Designing a minibinder against a bacterial phosphoglycerate mutase

The target was 2,3-bisphosphoglycerate-dependent phosphoglycerate mutase from Oenococcus oeni, or possibly one domain of it: MSKLVLIRHGESTANHDNIFTGWTDVPLTEKGISQAHVAGKQLAHSGIDFDIVYTSMLQRAIITSYIILNEINQAWLPIVKSWRLNERHYGALRGLNKAETAQKYGDTQVREWRRSYTTVPPLLGHEESSERYLKLGIKEPLGESAEMSWKR

The starting design was a 67-residue minibinder: GRRVRTVNVDGEEVEVTVELSDDGKTLYISVESDTEKQVYRLELKDYDPDIEQAYIIVLDGIYVIID

Co-folded model of the target and the binder:
Amino acid sequence: MSKLVLIRHGESTANHDNIFTGWTDVPLTEKGISQAHVAGKQLAHSGIDFDIVYTSMLQRAIITSYIILNEINQAWLPIVKSWRLNERHYGALRGLNKAETAQKYGDTQVREWRRSYTTVPPLLGHEESSERYLKLGIKEPLGESAEMSWKR
Amino acid sequence: GRRVRTVNVDGEEVEVTVELSDDGKTLYISVESDTEKQVYRLELKDYDPDIEQAYIIVLDGIYVIID
């Protein structure tokens, strides 16, 4: 019987500052690093011998996976970094403070952008894909609904 | 199969849904709270239904052990 463990990445600077991130590649905070160590120690205590790790292309998830693998003494495991695990792209909301955005557009509108399956955020007018995505033949989106992120 | 777990993250209830495709090669993940929804479709590398395997998936959501 196969086992699946879903892990939350540690706190990022965007979580700390309450900012829409999506594909913005922000680092972990010191608290986020500590959270990853705690998660790793809990998994080490579980006694599960893992076979593979899946993570996003974003450093907050990748670094969390490194810390966990070190804590469980399985640093050699393959890590699959998949853009399909990236947080969905928040378009023109990227970089905005969530509370300030709610003050400007209303709580209902922000909730719809964050929760609705089909609602698309305001799109960026233009976007140049990061080299990491160009090497994979992937064009970075201008914004995504949850539906668009699932279907990619 | 489809599995659903509800966990509390910083005072907010988060519902995590995980579904494995019939051929075992695709994993569907939904993470939903009152404030946010994220969904993922992941192709599992080298899945073999005849052997027991253990996977870690690192997301923006909460961690959940599913057996």

The site centred on two target strands, K3–R8 and I52–T55, with neighbouring helices and loops. The binder's fifth strand (54–59) paired with both, its sixth ran beside the first of them, and residues 32–42 reached toward the target's L85, R88, R111–R115 and W150. All structures and binding effects described here were computed, not measured. Below, changed residues belong to the binder, and the residues they contact belong to the target.

1. The first variant combined D34→E and D60→E, in two loops. D34 formed a salt bridge with R111, while D60 bridged to R60, hydrogen-bonded to H9 and sat near the like-charged E87. This form was predicted to grip the target about as tightly as the start, which remained the running best. Both glutamates kept the salt bridges, suggesting room for a longer acid.

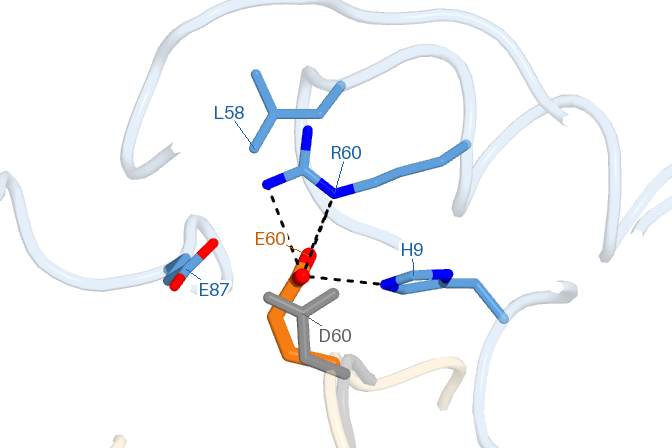
D60→E beside target H9, R60 and E87, with the old side chain gray, the new one orange and target residues blue. Throughout, dashed lines are the polar contacts of just the one model drawn; some don't hold up in repeat predictions, and the text doesn't count them.

2. Y40→K changed a residue resting on L85, and I57→A one packed against L4 and Y54. Put simply, the pair was predicted to make the binder stick less tightly, and was dropped. K40 still reached L85, but A57 kept only its backbone bonds. Lost hydrophobic packing was a plausible cause, though lysine may have contributed.

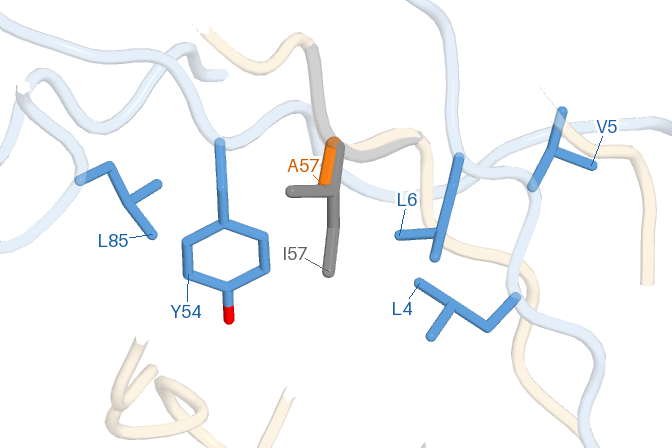
I57→A with target L4, L6 and Y54.

3. L42→A and I56→A shortened side chains that touched Y54 and L85, and F50 and V53, respectively. Benchmarked against the running best, the variant ranked lower for predicted binding and was discarded. A42 lost Y54, while A56 kept its partners with less bulk. Either may have left hydrophobic surface poorly covered.

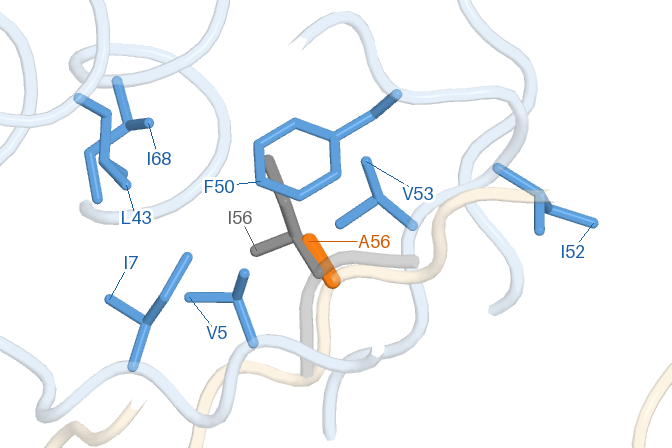
I56→A among target V5, I7, F50 and V53.

4. S33→W and I66→F enlarged residues that bonded through their backbones, to R115 and L4 respectively. Predicted binding stayed about level, and neither change was kept. W33 added no contact, and F66's new packing on L4 and L6 brought no evident benefit.

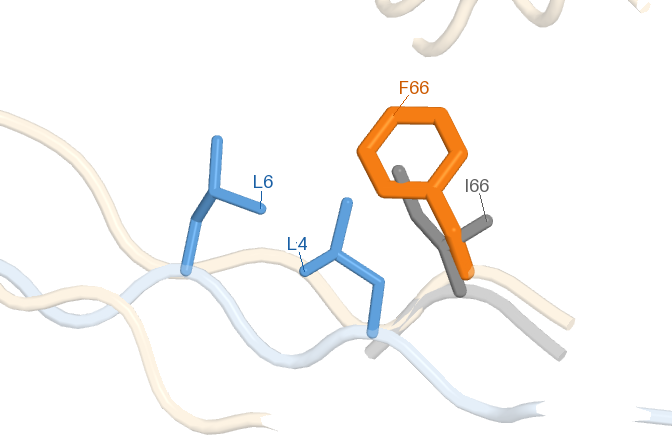
I66→F beside target L4 and L6.

5. G61→A changed a loop residue that grazed R8, and I65→Q a strand residue packed on V5. Of the running best and this variant, neither was clearly the better predicted binder, so the start stayed. A61 gained a backbone bond to R8, and Q65 still lay on V5, which apparently tolerated a polar neighbour.

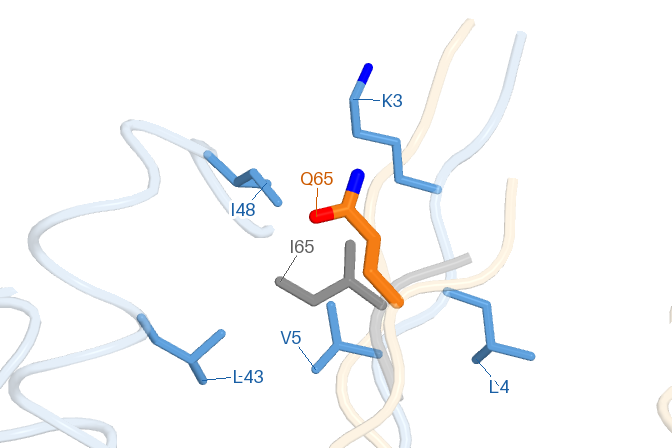
I65→Q near target K3 and V5.

6. Next came Y55→F and D67→R. Y55 packed on L4, I52 and Y54, while the terminal D67 only brushed S2 and K3. Recognition of the target was predicted to continue largely unaltered, and the running best stood. F55 lost Y54 but kept its backbone pairing, and R67 stayed peripheral. The tyrosine hydroxyl seemed dispensable.

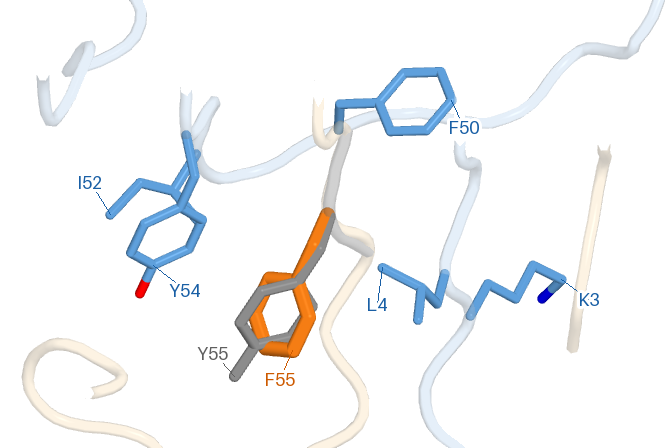
Y55→F with target L4, I52 and Y54.

7. S33→I came with Q38→P. S33 made its backbone bond to R115, and Q38 hydrogen-bonded to Y90 and the backbone of R88. This form was predicted to grip less tightly and was set aside. I33 kept its bond, but P38 made no lasting contact, and the binder's neighbouring K37 lost backbone bonds to R88 and R114. Since position 33 had accepted tryptophan, proline disrupting this strand was the likelier cause.

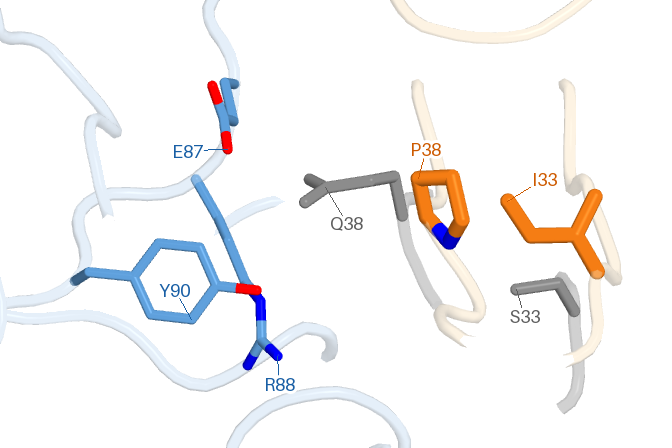
Q38→P and S33→I, with target E87, R88 and Y90.

8. L59→F changed a residue that packed on L6 and paired with I7 and H9, and G61→N revisited the glycine near R8. The binder was predicted to stick much as before, so neither was adopted. F59 reproduced leucine's contacts and N61 hardly engaged R8, suggesting that another hydrophobic side chain could serve at 59.

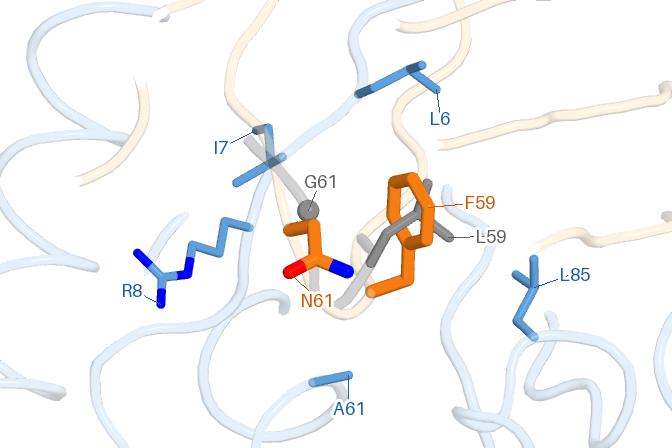
L59→F and G61→N near target L6, I7 and R8.

9. Y55→M replaced the ring lying on L4, I52 and Y54, while D60→E lengthened the acid facing H9 and R60. Against the running best, this variant ranked higher for predicted binding, and both changes were carried forward. M55 packed on L4 and Y54, and E60 kept aspartate's partners. Flexible methionine may have fitted better between the strands, but its effect was not isolated.

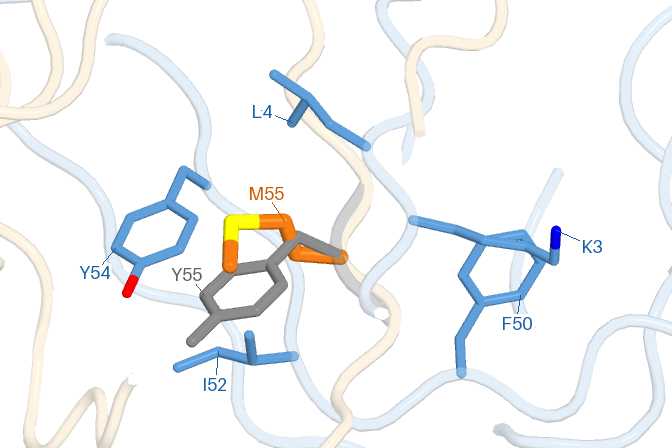
Y55→M with target L4, I52 and Y54.

10. E43→M altered a residue with only a glancing contact to Y54, and I66→V one paired with L4's backbone. Predicted binding stayed put, as did the running best. M43 reached R84, and V66 preserved the pairing. As with phenylalanine earlier, side-chain size at 66 seemed to matter little.

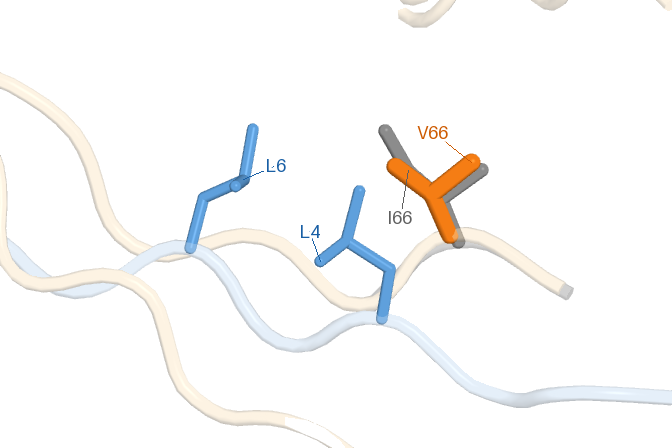
I66→V beside target L4 and L6.

11. Y47→W changed a residue hydrogen-bonded to S2, and E60→A removed the acid engaging H9 and R60. Of the two designs, the better predicted binder was the running best, which was retained. W47 merely packed on S2, and A60 made only a backbone bond to R8. Polar contacts vanished at both positions, so neither change could be blamed alone.

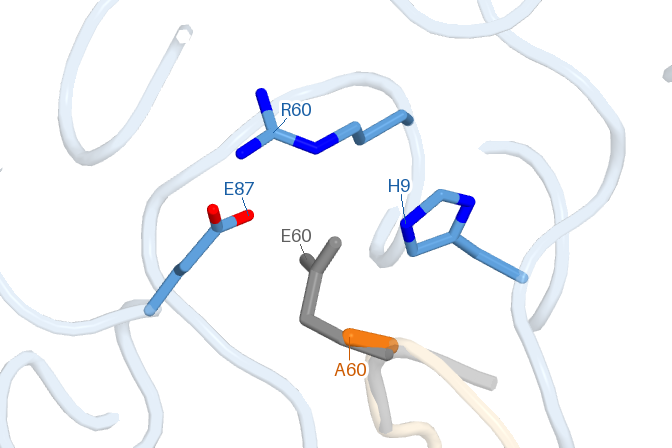
E60→A with target H9, R60 and E87.

12. D34→E lengthened the acid paired with R111, while E60→D shortened the one paired with R60. Recognition was expected to remain about the same, and the running best stood. Both salt bridges survived. Either acid seemed adequate at 60, hinting that methionine had mattered more in variant 9.

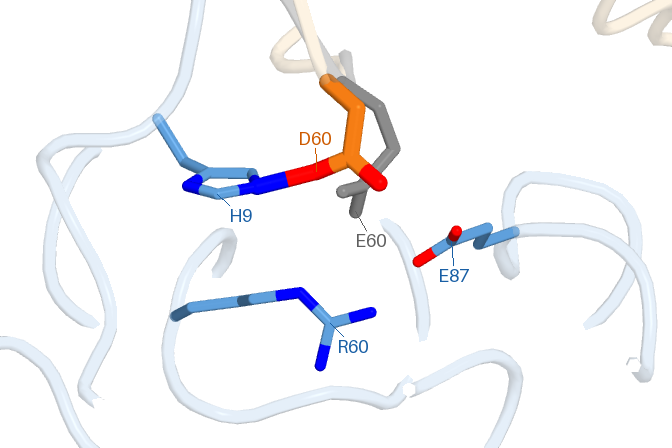
E60→D with target H9, R60 and E87.

13. K37→L replaced a lysine lying against R115 and Y117, and I62→V trimmed a residue packed on L6. This form was predicted to grip more tightly and became the running best. L37 kept its backbone bonds to R88 and R114 and additionally reached A146, while V62 retained isoleucine's contacts. Extra packing and one less positive charge beside the target's arginines could explain the gain, although valine may have shared in it.

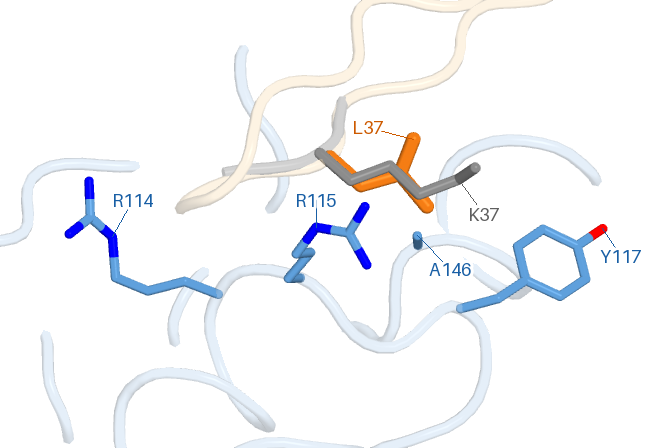
K37→L among target R114, R115, Y117 and A146.

14. V58→I enlarged a residue nestled among H9, T55, A61, T64 and S65, and E60→A again removed the acid facing R60. The binder was predicted to stick about as well as before, and neither change was kept. I58 added I7, while A60 touched only E87. Either the extra packing offset the lost salt bridge, or that bridge mattered less than variant 11 might suggest.

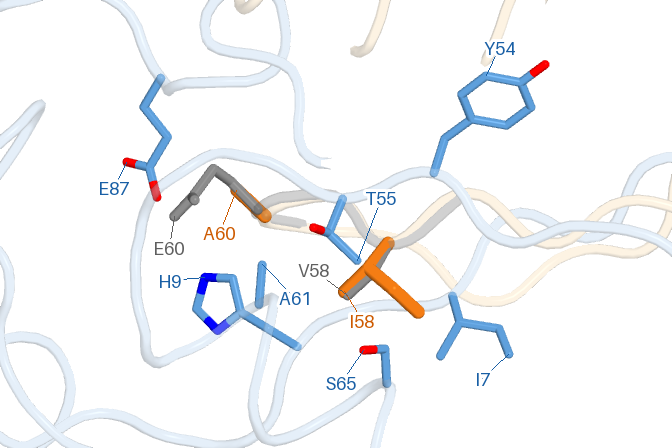
V58→I and E60→A with target I7, H9, A61, S65 and E87.

15. D34→E, at a residue now bonded through its backbone to R111 and R115, came with L59→K, at the leucine on L6. The variant ranked below the running best for predicted binding and was dropped. E34 lost the R111 bond, and K59 kept leucine's contacts. Because D34→E had been tolerated twice, a charge against hydrophobic L6 was the likelier problem.

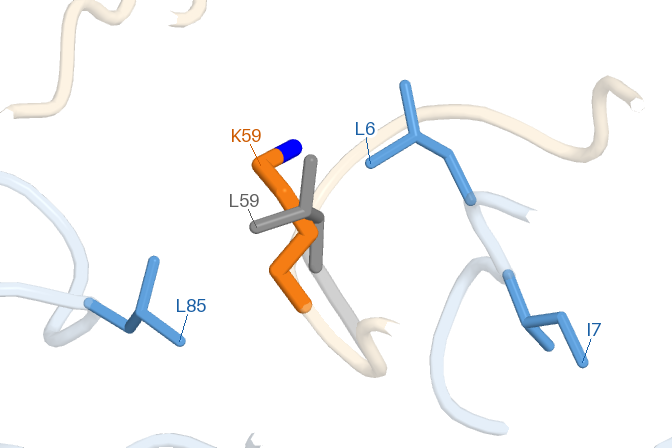
L59→K near target L6, I7 and L85.

16. I56→L reshaped a side chain packed on I7, F50 and V53, and Y63→N replaced a loop residue resting on I7. Predicted binding went up, and both changes entered the running best. L56 additionally reached V5, while N63 kept I7 and hydrogen-bonded to the backbone of R8. Either could have helped, apparently outweighing losses elsewhere, including the salt bridge from the binder's D10 to R8.

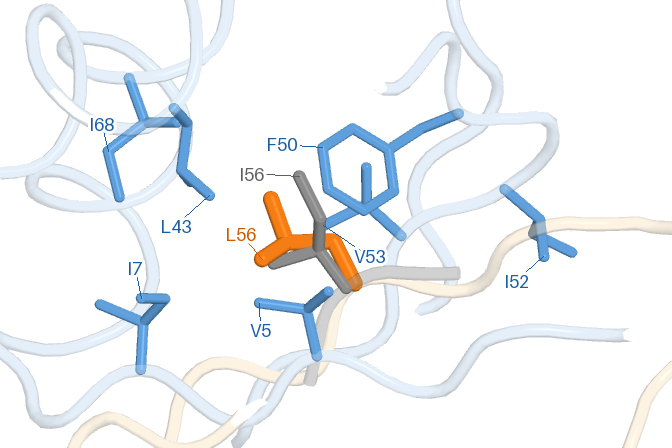
I56→L among target V5, I7, F50 and V53.

17. V58→F put a ring at the position surrounded by H9, A61, T64 and S65, and D67→Y removed an acid now bridged to K3. The running best was by far the better predicted binder, and it stayed. F58 lay on L6 and L85 instead, pairing with I7 rather than Y54, and Y67 paired with L4. This suggested that the strands had shifted, perhaps because a pocket that accepted isoleucine could not hold phenylalanine.

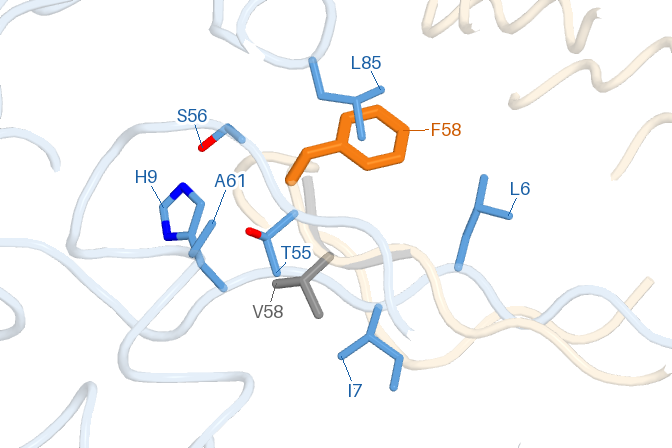
V58→F with target L6, I7, H9, A61 and L85.

18. R41→P was made alone. R41 packed on W150 and hydrogen-bonded to the backbones of W150 and R152, but sat near the like-charged R84. Recognition was predicted to improve, and the change was kept. P41 packed on R84, S149 and R152, and the binder's E43 gained a salt bridge with R84. Relief of charge repulsion probably outweighed the lost hydrogen bonds.

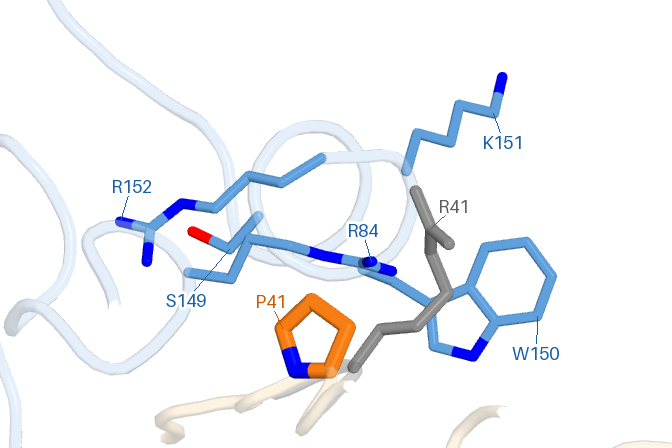
R41→P with target R84, S149, W150 and R152.

The overall best design carried K37→L, R41→P, Y55→M, I56→L, D60→E, I62→V and Y63→N. Its predicted binding was far better than the start's, with a confidently modelled interface: GRRVRTVNVDGEEVEVTVELSDDGKTLYISVESDTELQVYPLELKDYDPDIEQAMLIVLEGVNVIID

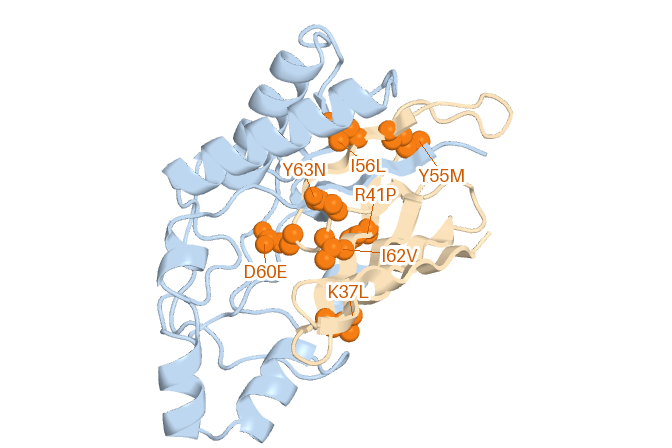
The final complex, with the target pale blue, the binder pale orange and side chains that differ from the start as orange spheres.

For this target, the predictions favored a binder whose strand 54–59 pairs with both target strands and presents well-fitted hydrophobic side chains: methionine at 55, leucine at 56, isoleucine at 57, valine or isoleucine at 58, and leucine or phenylalanine at 59. Asparagine at 63 suited the backbone of the target's R8. Along the fourth strand, they favored leucine at 37, glutamine at 38, proline at 41 and hydrophobic bulk at 40 and 42. Either acid served at 34 and 60, facing target arginines, while 33, 61, 65 and 66 appeared tolerant.

The predictions argued against positive charge near the target's R84 and R115, lysine at 59, alanine at 42, 56 or 57, proline at 38 and, most strongly, an aromatic ring at 58. Apart from R41→P, these preferences were inferred from paired changes and remain less certain individually.